Side-chain requirements of a nanobody interface with a bacterial MoaD/ThiS family protein

The starting design was a 120-residue nanobody (VHH) modelled against a bacterial MoaD/ThiS family protein. It sat with its framework face against the target's strands, while CDR2 and CDR3 reached the loops and helical segments around them. All structures and outcomes described here came from model predictions, and none from experiment.

Target sequence: MGMEGGTMNITVKLFATFRFGRFAAATRQYPPSTQIGEVISELQIPESQVSMIMLNGRHANPDQRLNDGDSLALFPLVAGG

Starting nanobody: QVQLVESGGGLVQAGGSLRLSCAASGFTFSDYAMAWFRRAPGKEREFVAYISSDGSFIEYTDSVKGRFTISRDHAKNTVSLQMNSLRPEDTAVYYCAKRDDRGGRFSLYWGQGTRVTVSA

Residues were numbered sequentially along each chain, without an antibody numbering scheme. The target offered a hydrophobic patch made of Met52, Met54 and Phe75, which the binder covered with Ala35, Phe37, Phe47, Tyr50 and Leu108. Polar contacts bordered this patch. In the framework, Glu44 formed a salt bridge with target Arg58. In CDR3, Arg99 hydrogen-bonded to the target's backbone, and Arg105 paired with target Glu47 and Asp63. Each trial made one swap in the working design, the best sequence found up to that point.

The first trial, L108F, was predicted to destabilize the complex severely. Leu108 in CDR3 had rested against target Met52 and His59, whereas the phenylalanine variant could not be placed with confidence. Both side chains are hydrophobic, so the difficulty probably lay in fitting a larger, rigid ring into a space that suited leucine.

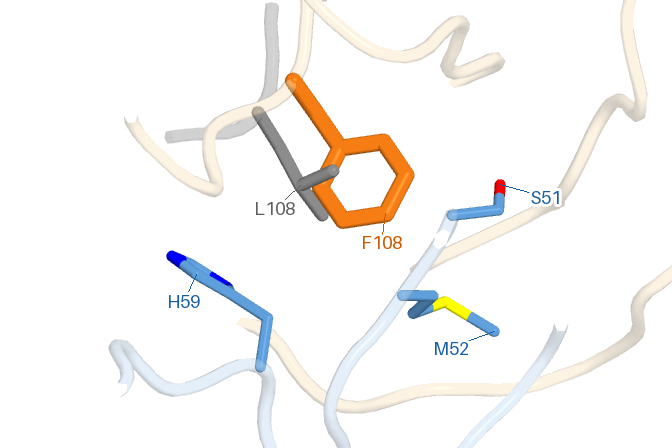
The L108F swap, with the old side chain in gray, the new one in orange, and target Ser51, Met52 and His59 in blue. Each close-up shows one of several predicted models, with close polar atoms joined by dashes; the text follows the consensus of the predictions, so the two can differ.

R99W also brought a large predicted destabilization. The binder's arginine had donated hydrogen bonds to the backbone of target Glu47 and Val50 while lying against Ser51. With tryptophan, no reliable binding arrangement emerged. A bulky indole with a single donor would be a poor substitute for a guanidinium group able to reach neighbouring carbonyls together.

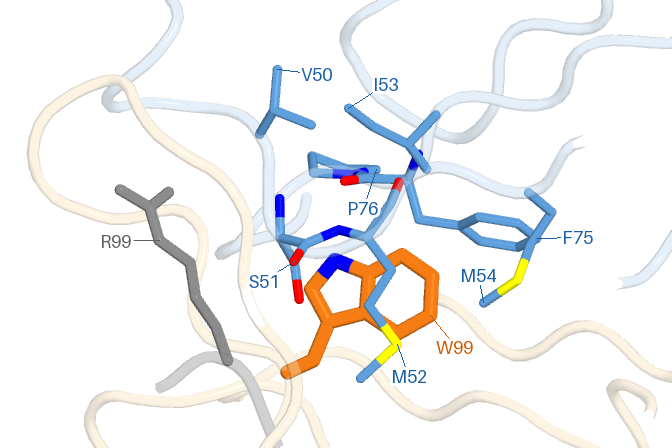
The R99W variant laid onto the earlier design's pose, near target Val50, Ser51, Met52 and Phe75.

Swapping another CDR3 arginine, R105Y, was predicted to destabilize the complex. Arg105 had formed salt bridges with target Glu47 and Asp63 and leaned on Pro62, but tyrosine only grazed Glu47. Binder Phe106 also lost contact with target Asn61. A new backbone hydrogen bond between binder Ala33 and target Leu77 apparently could not make up for removing a positive charge from this acidic site.

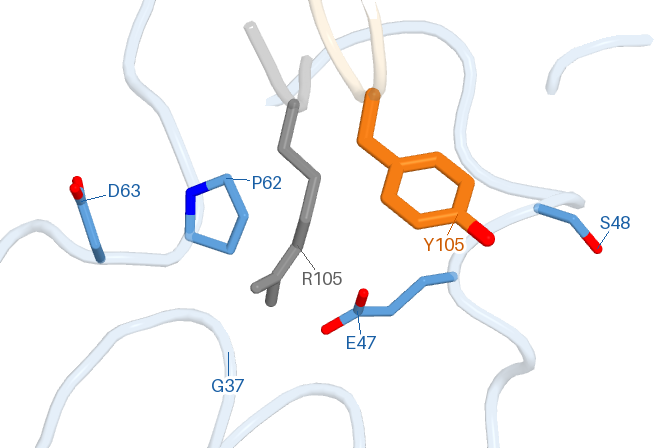
R105Y beside target Glu47, Pro62 and Asp63.

With R99Y, the complex was predicted to be far less stable. The arginine's hydrogen bonds to target Glu47 and Val50 gave way to an uncertain placement of the binder. Tyrosine's hydroxyl can donate a hydrogen bond, but on a stiff ring it presumably could not reproduce the arginine's geometry.

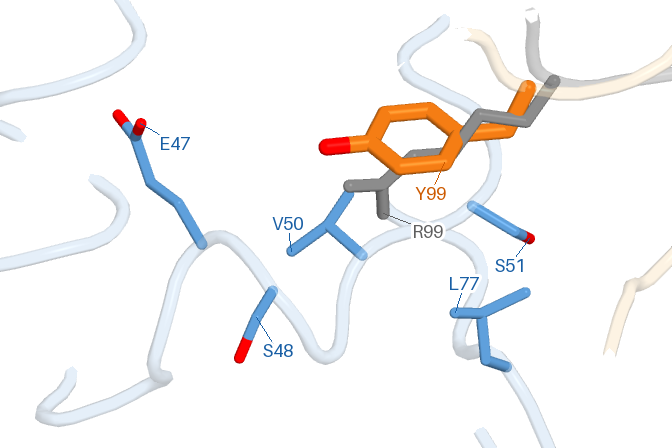
R99Y with target Glu47, Val50, Ser51 and Leu77.

In CDR2, S52Y was predicted to destabilize the complex. The binder's serine had touched target Ala79, and the tyrosine lay against Pro76 and Val78 instead. These contacts did not explain the loss by themselves, although a large ring may have been awkward to accommodate beside the target's C-terminal segment.

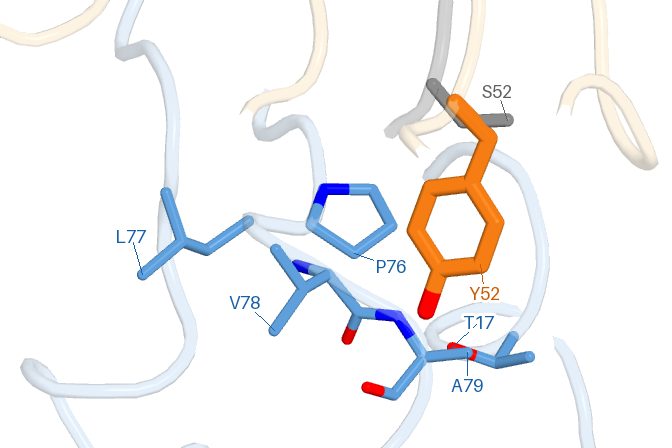
S52Y alongside target Pro76, Leu77, Val78 and Ala79.

Y50W left predicted stability essentially unchanged. Binder Tyr50 had contacted target Phe75 and hydrogen-bonded to the backbone of Pro76. Tryptophan spread across Ala16, Met52, Phe75 and Pro76 and bonded to Ser51 instead. Binder Phe37 and Phe47 gained contacts with target His59 and Met52, respectively, while Phe106 lost Asn61 and Leu108 lost Met52. The gains and losses may have cancelled, and tyrosine was retained.

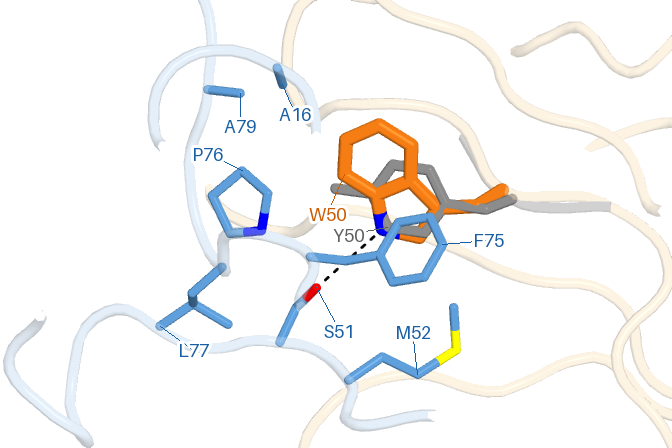
Y50W among target Ala16, Ser51, Met52, Phe75 and Pro76.

The charge reversal R99E was predicted to destabilize the complex greatly. Where arginine had engaged the backbone of target Glu47 and Val50, glutamate yielded no dependable model of the interface. A carboxylate cannot donate hydrogen bonds to carbonyls, and it may also have been repelled by the Glu47 side chain.

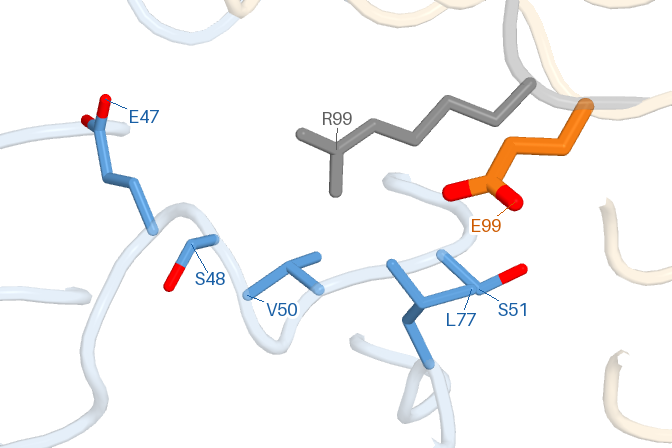
R99E near target Glu47, Ser48, Val50 and Ser51.

R99T was likewise predicted to be destabilizing, though less drastically. The binder's position was again unresolved, and threonine was probably too short to reach the backbone that arginine had bound. Since aromatic, acidic and small polar replacements all fared worse, the site appeared to need arginine's combination of reach, donor groups and positive charge.

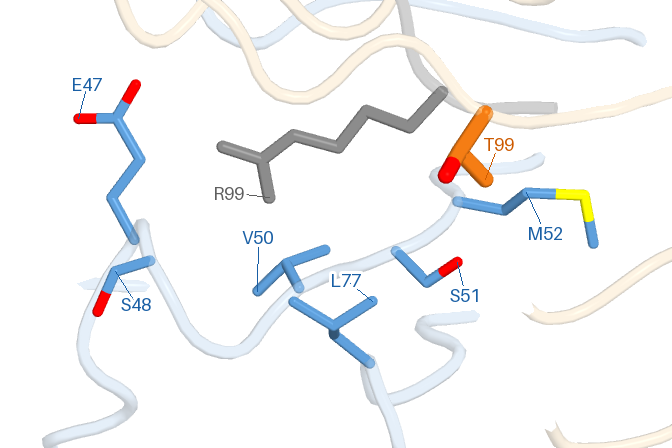
R99T near target Glu47, Val50, Ser51 and Met52.

Predicted stability also fell with D54W. Binder Asp54 in CDR2 had only brushed target Ala79, yet the tryptophan variant had no well-defined placement. So marginal a contact did not account for the result, and the starting sequence remained the working design.

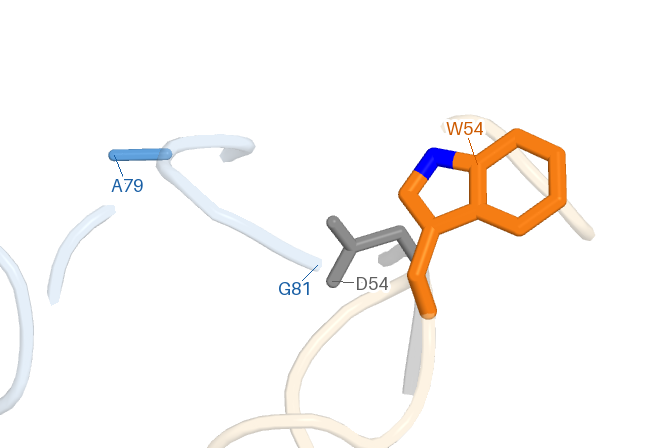
D54W with target Ala79 and Gly81.

F106V was predicted to stabilize the complex. Phe106 in CDR3 had contacted target Glu47, Val50, Ile53, Asn61 and Pro62, and valine kept all of these except Asn61. In CDR1, Tyr32 came to rest on target Leu77, and Ala33 formed a backbone hydrogen bond with the same residue. The smaller hydrophobic side chain may have filled its site adequately while letting the binder settle more favorably. The swap was carried into the working design.

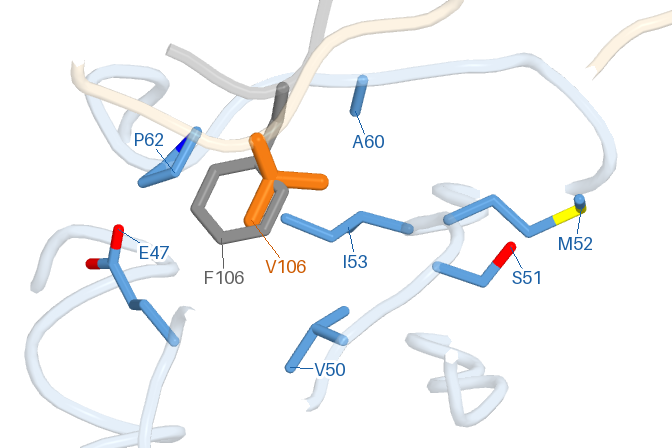
F106V among target Glu47, Val50, Ile53 and Pro62.

On that background, A33P gave a further predicted stabilization. Alanine's backbone hydrogen bond with target Leu77 disappeared, as expected for a replacement with no amide hydrogen, and the proline ring lay against Ser51 and Leu77. Binder Phe47 gained contact with target Met52, and Phe57 with Phe75, while Ser53 lost its hydrogen bond to the backbone of target Ala79. Better packing, perhaps with a stiffer CDR1, seemed to outweigh the lost bonds. The working design became A33P/F106V.

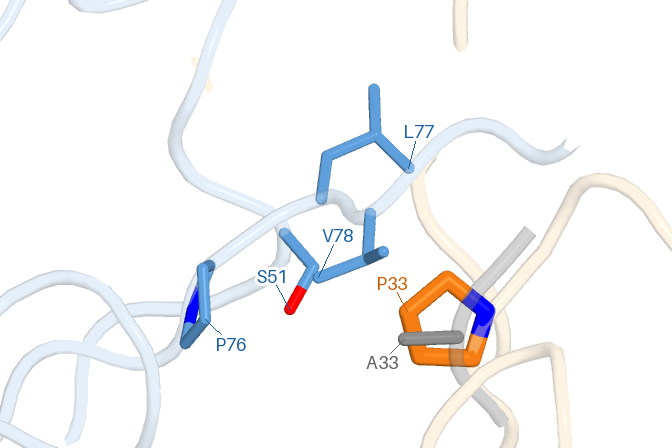
A33P beside target Ser51, Pro76 and Leu77.

F57L made no appreciable difference to predicted stability. Phe57 in CDR2 had touched target Phe15, Ala16 and Phe75, whereas leucine reached only Phe15. The ring's additional contacts therefore seemed to contribute little. The swap was not adopted.

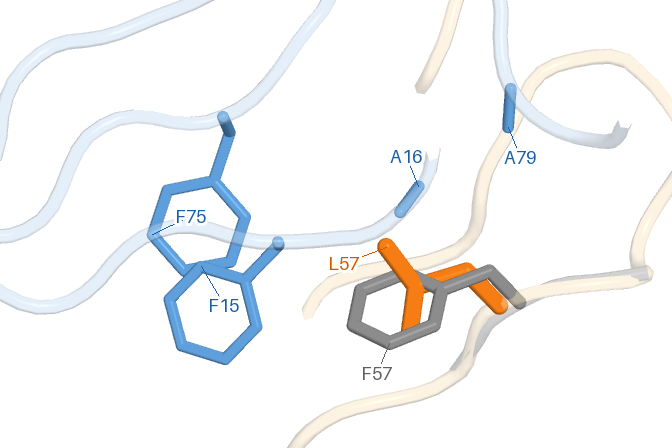
F57L with target Phe15, Ala16 and Phe75.

S107R was predicted to destabilize the complex. Serine and arginine alike made only glancing contact with target His59 and Asn61. The differences lay elsewhere, as binder Phe37 and Phe47 both lost target Met52, and Val106 lost Glu47. The long, charged side chain may have disturbed the seating of the binder without finding a partner of its own.

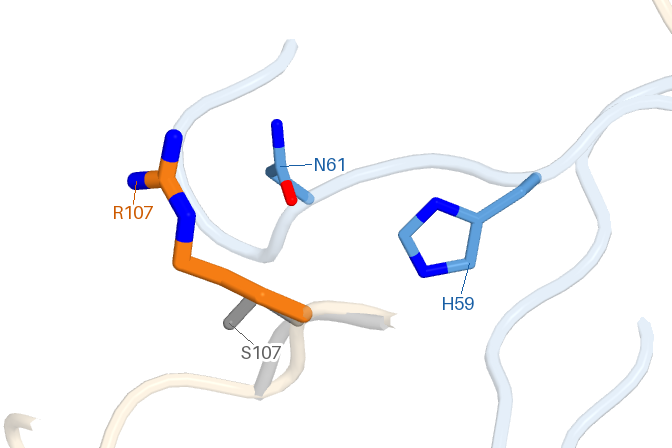
S107R next to target His59 and Asn61.

A35F was predicted to stabilize the complex. Binder Ala35 had reached only target Met52, but phenylalanine extended to Ser51 and Phe75 as well, and binder Phe47 gained contact with Phe75. In exchange, binder Phe37 lost target Met54, and Tyr50 lost both its contact with Met52 and its hydrogen bond to Pro76. The ring plausibly filled space that alanine had left empty over the hydrophobic patch. The working design became A33P/A35F/F106V.

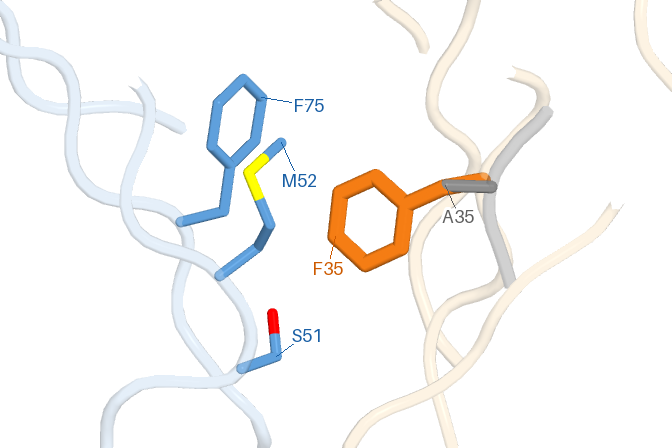
A35F against target Ser51, Met52 and Phe75.

The predicted effect of S56F was neutral. Ser56 in CDR2 had skimmed target Ala79, and phenylalanine found no consistent partner, suggesting that it pointed away from the interface. A salt bridge appeared between binder Glu59 and target Arg19 without a net benefit, and serine was kept.

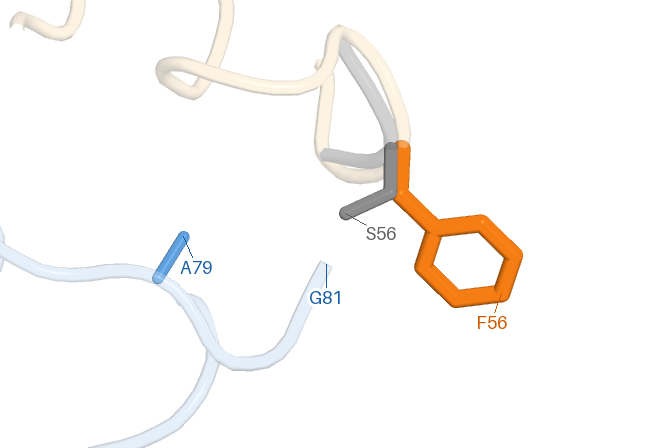
S56F with target Ala79 and Gly81.

S52D was predicted to destabilize the complex. Binder Ser52 by then made only slight contact with target Ala79. Aspartate sat more closely against it, and the bridge between binder Glu59 and target Arg19 appeared again, so the contacts offered no clear cause. Partly burying a charge may have been costly. Together with S52Y, the result suggested that this position preferred a small, neutral residue.

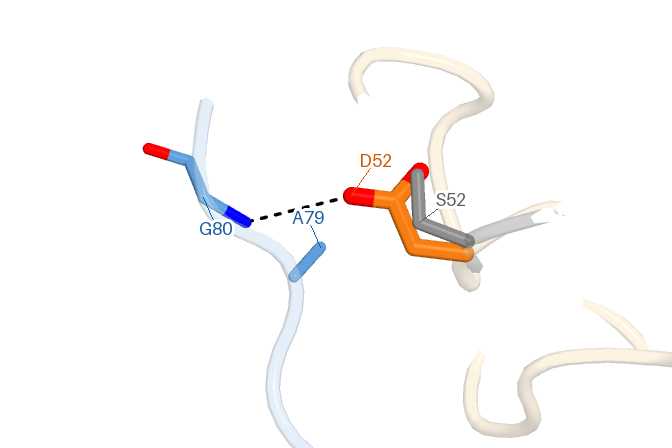
S52D beside target Ala79 and Gly80.

The best design overall was A33P/A35F/F106V. Its interface was modelled with confidence, and its complex was predicted to be much more stable than that of the starting nanobody.

Final nanobody: QVQLVESGGGLVQAGGSLRLSCAASGFTFSDYPMFWFRRAPGKEREFVAYISSDGSFIEYTDSVKGRFTISRDHAKNTVSLQMNSLRPEDTAVYYCAKRDDRGGRVSLYWGQGTRVTVSA

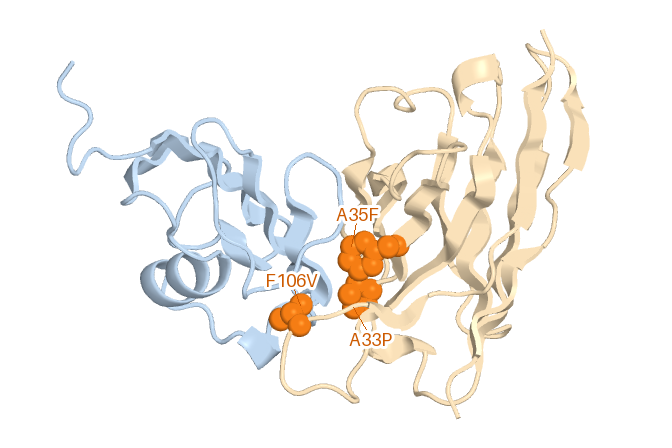
The whole final complex, with the target in pale blue, the binder in pale orange and the side chains of A33P/A35F/F106V as orange spheres.

Taken together, the predictions favored a binder that covered target Met52, Met54 and Phe75 with aromatic side chains at positions 35, 37, 47 and 50, and that set a proline at 33 against target Ser51 and Leu77. The preferred hydrophobic size depended on the site: phenylalanine over alanine at 35, but valine over phenylalanine at 106 and leucine over phenylalanine at 108. Around this core, the predictions favored arginine at 99 for the backbone of target Glu47 and Val50, and arginine at 105 for the acidic side chains of Glu47 and Asp63. Binder Glu44 kept its salt bridge with target Arg58, although its contribution was never tested.

Tryptophan at binder position 50, phenylalanine at 56 and leucine at 57 were tolerated without gain. The predictions argued against replacing either of the two interface arginines, particularly Arg99, against bulk or negative charge at 52, and against tryptophan at 54 or arginine at 107, where the original residues had scarcely reached the target.